The target is a plant protein annotated as a leucine-rich repeat-containing N-terminal plant-type domain-containing protein, from Mesangiospermae.

Target sequence: MTCRYIGPNNFSGTLPPELGNLVKLKTLYMDSCGLGGEIPSTFAKLTNMVNLWASDNPFSGKIPDFIGNWTQLTDLRFQGNSFEGPIPTSFSQLTSLSIL

Starting nanobody, numbered sequentially along the chain: QVQLVETGGGLVQAGGSLRLSCAASGNIDDLFNFGWFRQAPGKQRELVAAIILESFIGYADSVKGRFTISRDNTKGSVYLQMNSLKPEDTAVYYCAAEDLGSTGPEWQYWGRGTQVTVSS

Folding the sequences together gives this model.
Amino acid sequence: MTCRYIGPNNFSGTLPPELGNLVKLKTLYMDSCGLGGEIPSTFAKLTNMVNLWASDNPFSGKIPDFIGNWTQLTDLRFQGNSFEGPIPTSFSQLTSLSIL
Amino acid sequence: QVQLVETGGGLVQAGGSLRLSCAASGNIDDLFNFGWFRQAPGKQRELVAAIILESFIGYADSVKGRFTISRDNTKGSVYLQMNSLKPEDTAVYYCAAEDLGSTGPEWQYWGRGTQVTVSS
């Protein structure tokens, strides 16, 4: 995603649950996009994810524990959001993961 | 294995309109983000409009209210309707796209560009 080329907050809204149908998705860059709300539970299906950058958005709720099942994930960036609570214990199984 | 071809550029007077088209061919089923970029002489290339995740449409501040990005439902064509054109809109315009299966840099596919010239 290219929000950083247009500038912060030039997109708005929440992630639609239908994006969980993009099961081939390996990389999602959505830093500074003005996207908020909770990460949809349908994203549990995105088990091919390798890189997820979602820094500097108004995302809220808990960091989803289903991300611990994304066994190909190597780069997760969630800093600068409104997430609550701890990093899920399921992440302990992601031995190659870099979290920011 | 994906080709993007822009058409619709040309010379137009200030205040006029142009419609750019981008035809995508090849293995296009996994394309999910589409954008229009422009580059004026001596300037950095900039994103002017994008359709992201099939749901989000964004515009650069300089074109909001004047430009409209759209696509057909088959992912084969992307359009940029440019109204109320100004001399500052003069640039080469590029179509770009992103593929679901990529782990590399953003915007893997680019067209060759089409010249838009807005005269006063």

All structures and outcomes here come from computation, and none has been measured in an experiment.

What happens when the starting nanobody takes Phe32Tyr + Ala50Leu + Leu53Val + Glu106Tyr? The variant ranks about level with it, so the start remains the current lead. In CDR3, Tyr106 still lies against the target's Tyr5 and Tyr29 and hydrogen-bonds to the Thr27 backbone, but gives up glutamate's salt bridge to Arg4 and hydrogen bonds to Met1 and Tyr5. The binder's Tyr32 adds target Leu22, Leu50 reaches Gly7 and Phe11, and Val53 trades Leu19 and Leu28 for Leu22. The pose shifts, and gains and losses may cancel.

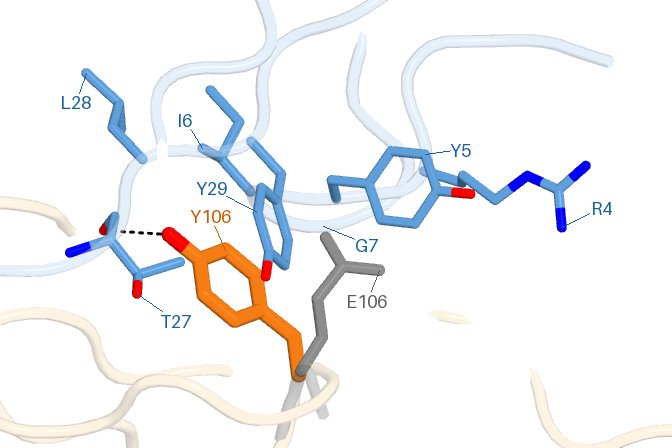
Glu106Tyr near target Arg4, Tyr5, Thr27 and Tyr29, with the old side chain gray, the new one orange and target residues blue. These views use one predicted model apiece and draw its polar contacts as dashes; only those that persist from model to model count as bonds in the text.

How does Phe32Met + Asn33Ser + Ile52Thr + Thr103Trp fare? It ranks worse, and the model cannot place it reliably. In the current lead, Ile52 of CDR2 rests on the target's Met1 and Phe11, and Thr103 of CDR3 on Lys26 and Val50. A polar threonine may suit the first, greasy site poorly, and tryptophan may crowd the second, but neither is tested alone.

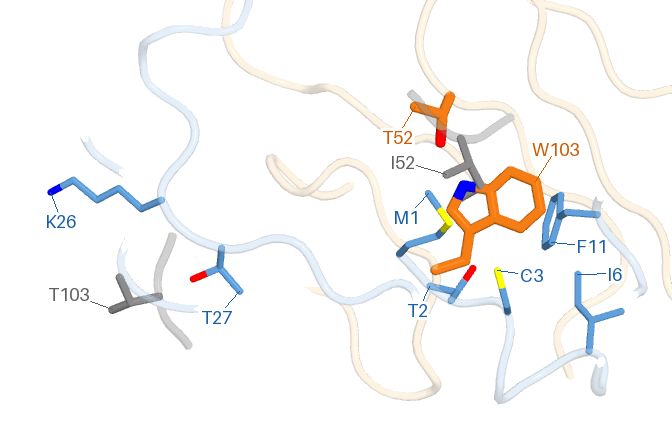
Thr103Trp and Ile52Thr, laid onto the current lead's pose, near target Met1, Phe11 and Lys26.

What about Phe32Tyr + Ile57Leu + Leu100Ile + Ser102Arg? By the model, this variant is less likely to bind. The binder's Ile100 keeps its backbone hydrogen bond with target Lys26 but loses Lys24, while Tyr32 moves from Leu25 to Leu22 and Leu57 remains peripheral. Arg102 lacks serine's backbone hydrogen bond to target Thr27 and only grazes Lys26, whose like charge may be unwelcome.

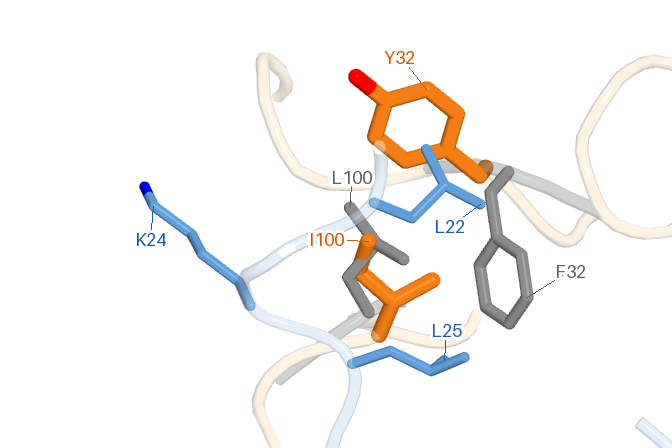
Leu100Ile and Phe32Tyr beside target Leu22, Lys24 and Leu25.

Where does the CDR3 pair Leu100Val + Gly101Leu land? It ranks far lower, with no dependable pose. In the current lead, Leu100 nestles against the target's Leu22, Lys24 and Leu25, and Gly101 skims Lys24 and Lys26. Glycine may allow a close approach or a backbone shape that leucine cannot, though this pair does not separate the two substitutions.

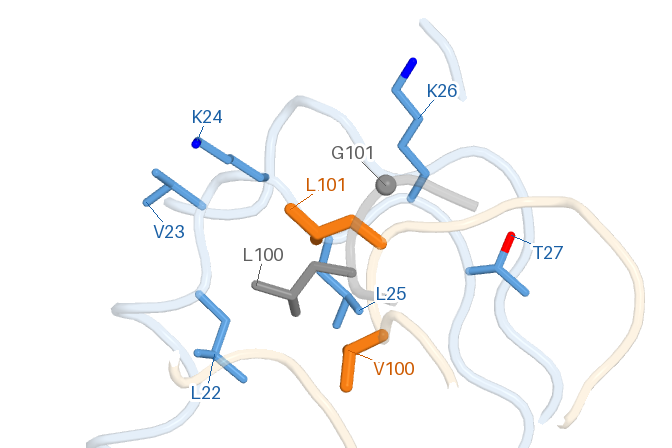
Leu100Val and Gly101Leu, laid onto the current lead's pose, beside target Leu22, Lys24, Leu25 and Lys26.

What does Ala50Tyr + Ser102Asn do? It is predicted to be harmless, and the current lead stays. Where alanine only brushed the target's Phe11, Tyr50 of CDR2 presses against Ile6 and Phe11. Asn102 preserves the hydrogen bond to target Thr27, as suits a bond made through the backbone. Elsewhere, the binder's Leu53 exchanges target Leu28 for Leu22 and Trp107 leaves Tyr5, perhaps offsetting the added packing.

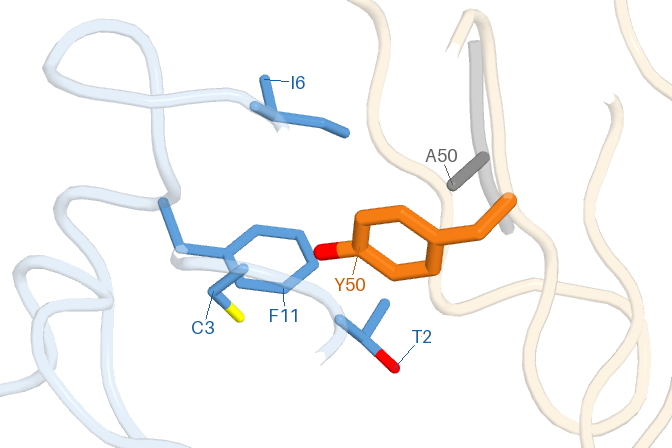
Ala50Tyr next to target Ile6 and Phe11.

How does the model judge Leu53Ala + Gly58Gln in CDR2? The variant ranks lower and has no trustworthy pose. The binder's Leu53 had covered target Leu19 and Leu28, which alanine is probably too short to reach. Glutamine also adds bulk where Gly58 sat just beside target Ile6 and Phe11, so either substitution could be responsible.

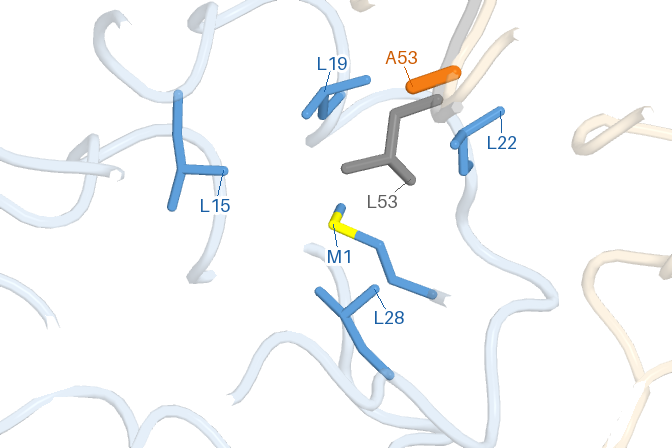
Leu53Ala, laid onto the current lead's pose, near target Leu19, Leu22 and Leu28.

What is the effect of Leu100Trp alone? It is predicted to be harmful, and the binder's placement becomes uncertain. Leucine fitted among the target's Leu22, Lys24 and Leu25 while its backbone bonded to Lys26. Tryptophan is also hydrophobic, so its size and shape are the likelier problem.

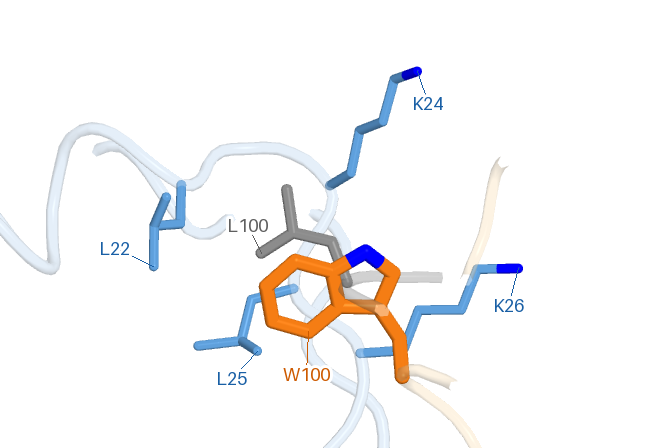
Leu100Trp beside target Leu22, Lys24, Leu25 and Lys26.

And Gly104Lys, further along CDR3? The ranking hardly moves, and the substitution is not kept. Neither glycine nor lysine makes a lasting contact with the target, which probably explains the tolerance. The binder's Trp107 slips off target Tyr5 at no evident cost.

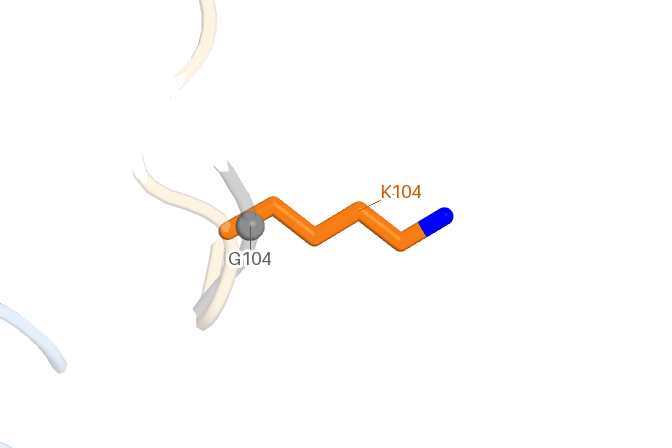
Gly104Lys, with no target residue close enough to draw.

What comes of Asp30Gln + Phe32Leu + Ser55Phe + Ile57Met? This variant ranks worse, and no convincing pose emerges. In CDR1, neutral glutamine cannot reproduce Asp30's salt bridge with target Lys24, and leucine replaces the ring that lay on Leu25. The binder's Ser55 and Ile57 had only fringe contacts, with target Pro16 and Phe11 respectively. The lost charge is a plausible cause, though an unproven one.

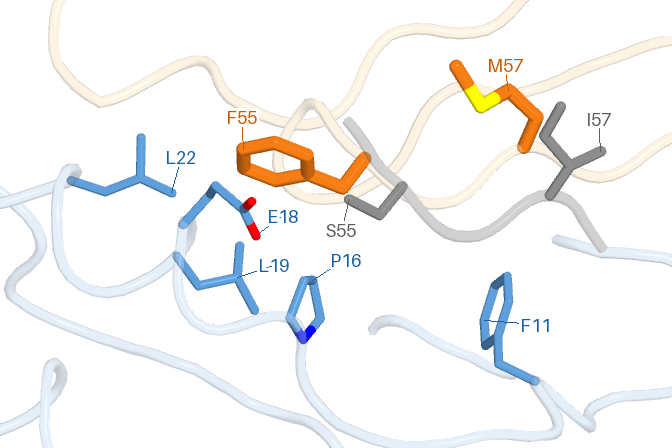
Ser55Phe and Ile57Met near target Phe11, Pro16 and Glu18.

How does Ile52Val + Phe56Leu + Leu100Lys + Gly104Ser compare? The model finds it less likely to bind and settles on no pose. It shrinks both CDR2 residues that pack against target Phe11, including Phe56, which also spanned Thr14, Leu15, Pro16 and Leu35. It also puts a positive charge at binder position 100, beside the target's Lys24 and Lys26, where repulsion may contribute.

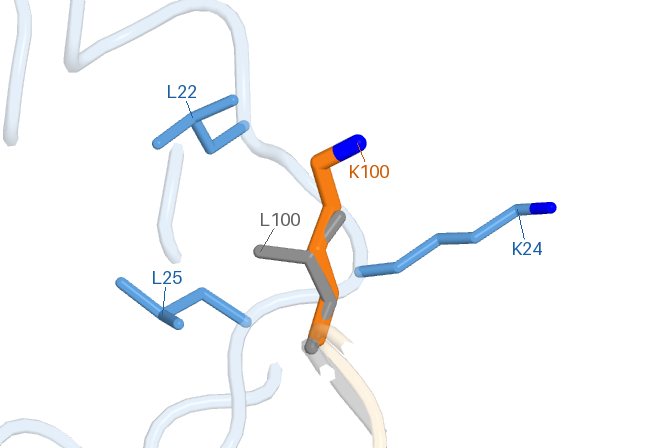
Leu100Lys beside target Leu22, Lys24 and Leu25.

What follows from Trp107Phe in CDR3? It is predicted to be harmless but does not displace the current lead. The smaller ring holds target Tyr5 and lets go of Thr2, while the binder's Thr103 gains a backbone hydrogen bond to target Tyr29 and Pro105 packs against that same tyrosine. Tryptophan's full bulk seems unnecessary here.

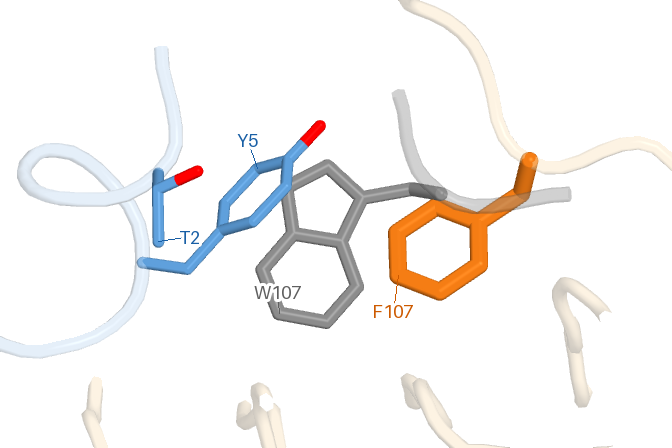
Trp107Phe next to target Thr2 and Tyr5.

What does the model make of Leu53Gly + Gly101Leu? The pair ranks far worse, without a credible pose. Glycine removes the side chain that met target Leu19 and Leu28, and leucine again occupies the spot beside target Lys24 and Lys26. Both variants carrying Gly101Leu fall steeply, which casts suspicion on it without isolating it.

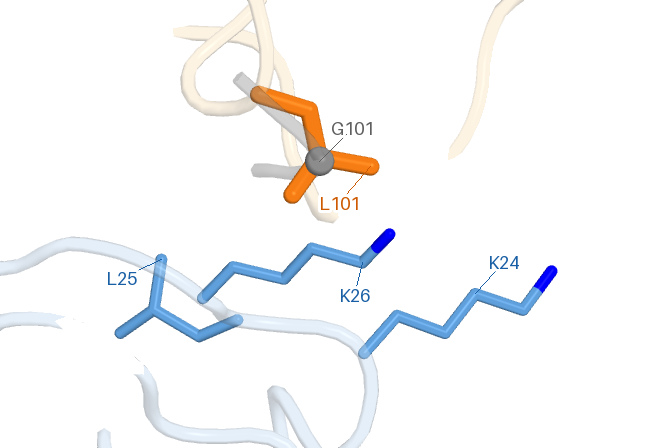
Gly101Leu near target Lys24, Leu25 and Lys26.

How about Leu53Tyr + Phe56Leu + Leu100Val + Gly104Val? This variant ranks higher and becomes the current lead. The binder's Tyr53 leaves target Leu28 to lie across Glu18, Leu19 and Leu22, a helical edge that may suit a broad ring with a polar tip. Leu56 keeps a smaller footprint, on target Phe11 and Leu35, and Val104 just grazes Tyr29. Val100 retains all of leucine's contacts, further implicating Gly101Leu in their earlier pairing.

Elsewhere, the binder's Tyr59 gains a backbone hydrogen bond to target Asn10, Glu98 bonds to the Met1 backbone and Phe32 reaches Leu22, while Thr103 loses Val50. No single substitution can claim the improvement.

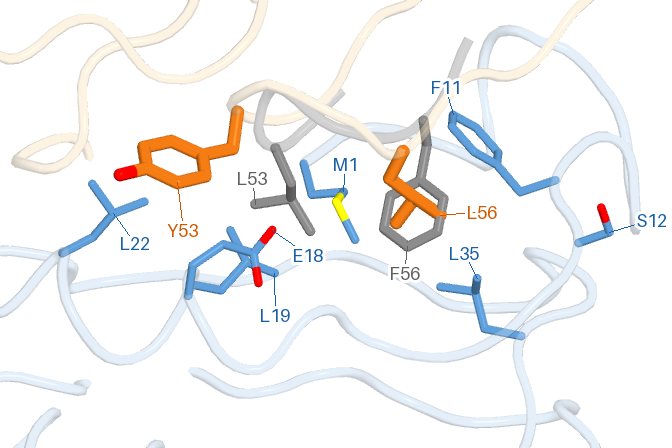
Phe56Leu and Leu53Tyr among target Phe11, Glu18, Leu19, Leu22 and Leu35.

What does Phe32Tyr do by itself on this new lead? It ranks about the same and is left behind. The CDR1 ring still sits on the target's Leu22 and Leu25, and tyrosine adds a hydrogen bond to the Met1 backbone. That bond may only repay the cost of taking the hydroxyl out of water.

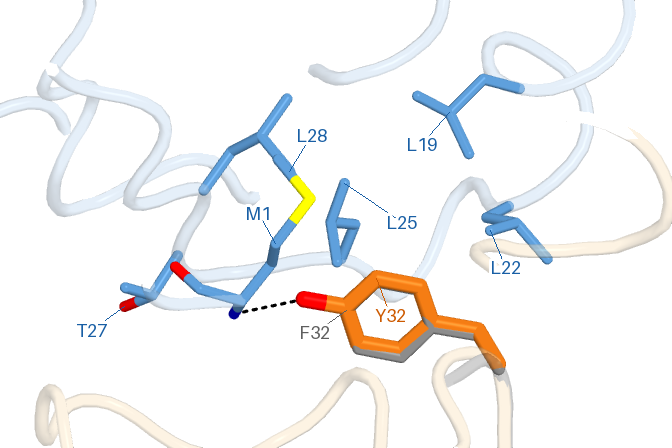
Phe32Tyr near target Met1, Leu22 and Leu25.

Where does Ile57Thr + Trp107Tyr stand? By the model it is more likely to bind, and both substitutions are carried forward. The binder's Thr57 touches target Asn10 and Phe11 as lightly as isoleucine did and now brushes Ser12, while Tyr107 meets Tyr5 as tryptophan did. A small polar residue may suit that exposed loop, but the contacts do little to explain the gain.

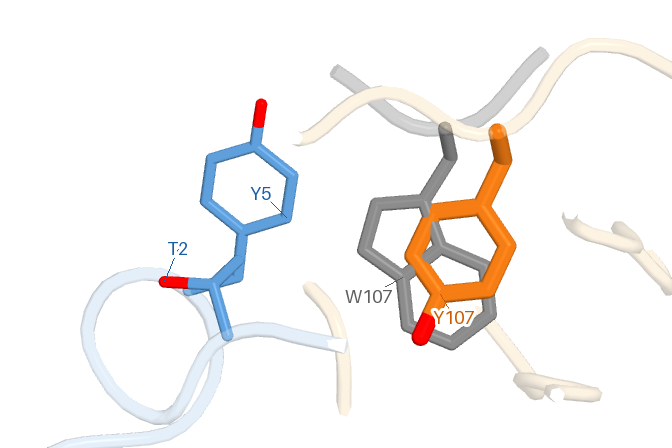
Trp107Tyr next to target Thr2 and Tyr5.

What happens with Glu54Pro in CDR2? It is predicted to be helpful and joins the current lead. Glutamate had no stable contact, whereas proline packs against the target's Pro16 and Glu18, although the binder's Tyr53 loses Leu19. Proline may also stiffen the loop, and it removes a negative charge near target Glu18.

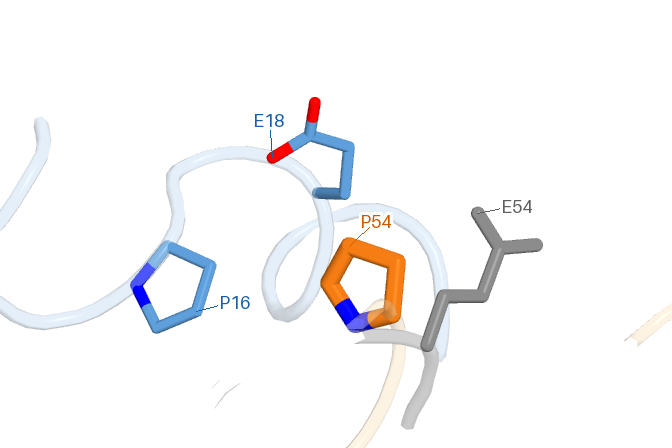
Glu54Pro against target Pro16 and Glu18.

The best design overall therefore carries Leu53Tyr + Glu54Pro + Phe56Leu + Ile57Thr + Leu100Val + Gly104Val + Trp107Tyr. It ranks far better than the start, and its interface is predicted with confidence.

Final sequence: QVQLVETGGGLVQAGGSLRLSCAASGNIDDLFNFGWFRQAPGKQRELVAAIIYPSLTGYADSVKGRFTISRDNTKGSVYLQMNSLKPEDTAVYYCAAEDVGSTVPEYQYWGRGTQVTVSS

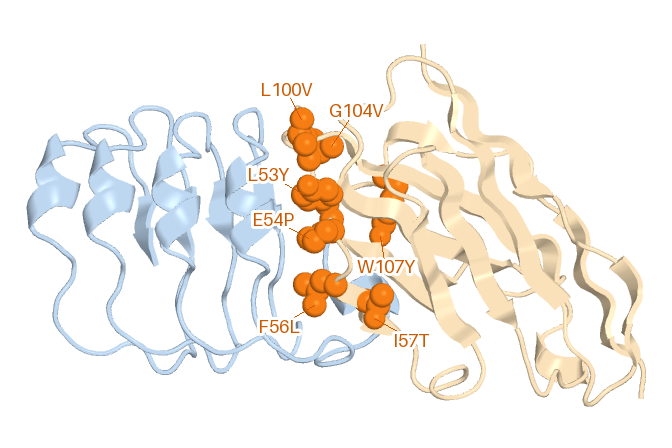
The whole final complex, with the target pale blue, the binder pale orange and the side chains that differ from the start as orange spheres.

For this target, the predictions favor a binder that covers its hydrophobic surface closely. In CDR2, that means aliphatic residues at 52 and 56 on the target's Phe11, tyrosine at 53 along Glu18 and Leu22, and proline at 54 against Pro16. An aromatic ring at binder position 32 and valine or leucine at 100 share the target's Leu22 and Leu25, while framework Leu47 covers Tyr5 and Ile6.

Polar contacts frame this packing. The binder's Asp30 pairs with target Lys24, Glu98 bonds to the Met1 backbone, and Tyr59 and Lys64 hold Asn10. CDR3 positions 100, 102 and 103 make backbone hydrogen bonds with target Lys26, Thr27 and Tyr29, with glycine retained at 101. Binder position 104 is tolerant, and 107 accepts a smaller aromatic ring.

The predictions weigh most directly against tryptophan at binder position 100. On the weaker evidence of combined substitutions, they also discourage leucine at 101, alanine or glycine at 53, loss of the negative charge at 30, and positive charges at 100 or 102, near the target's lysines.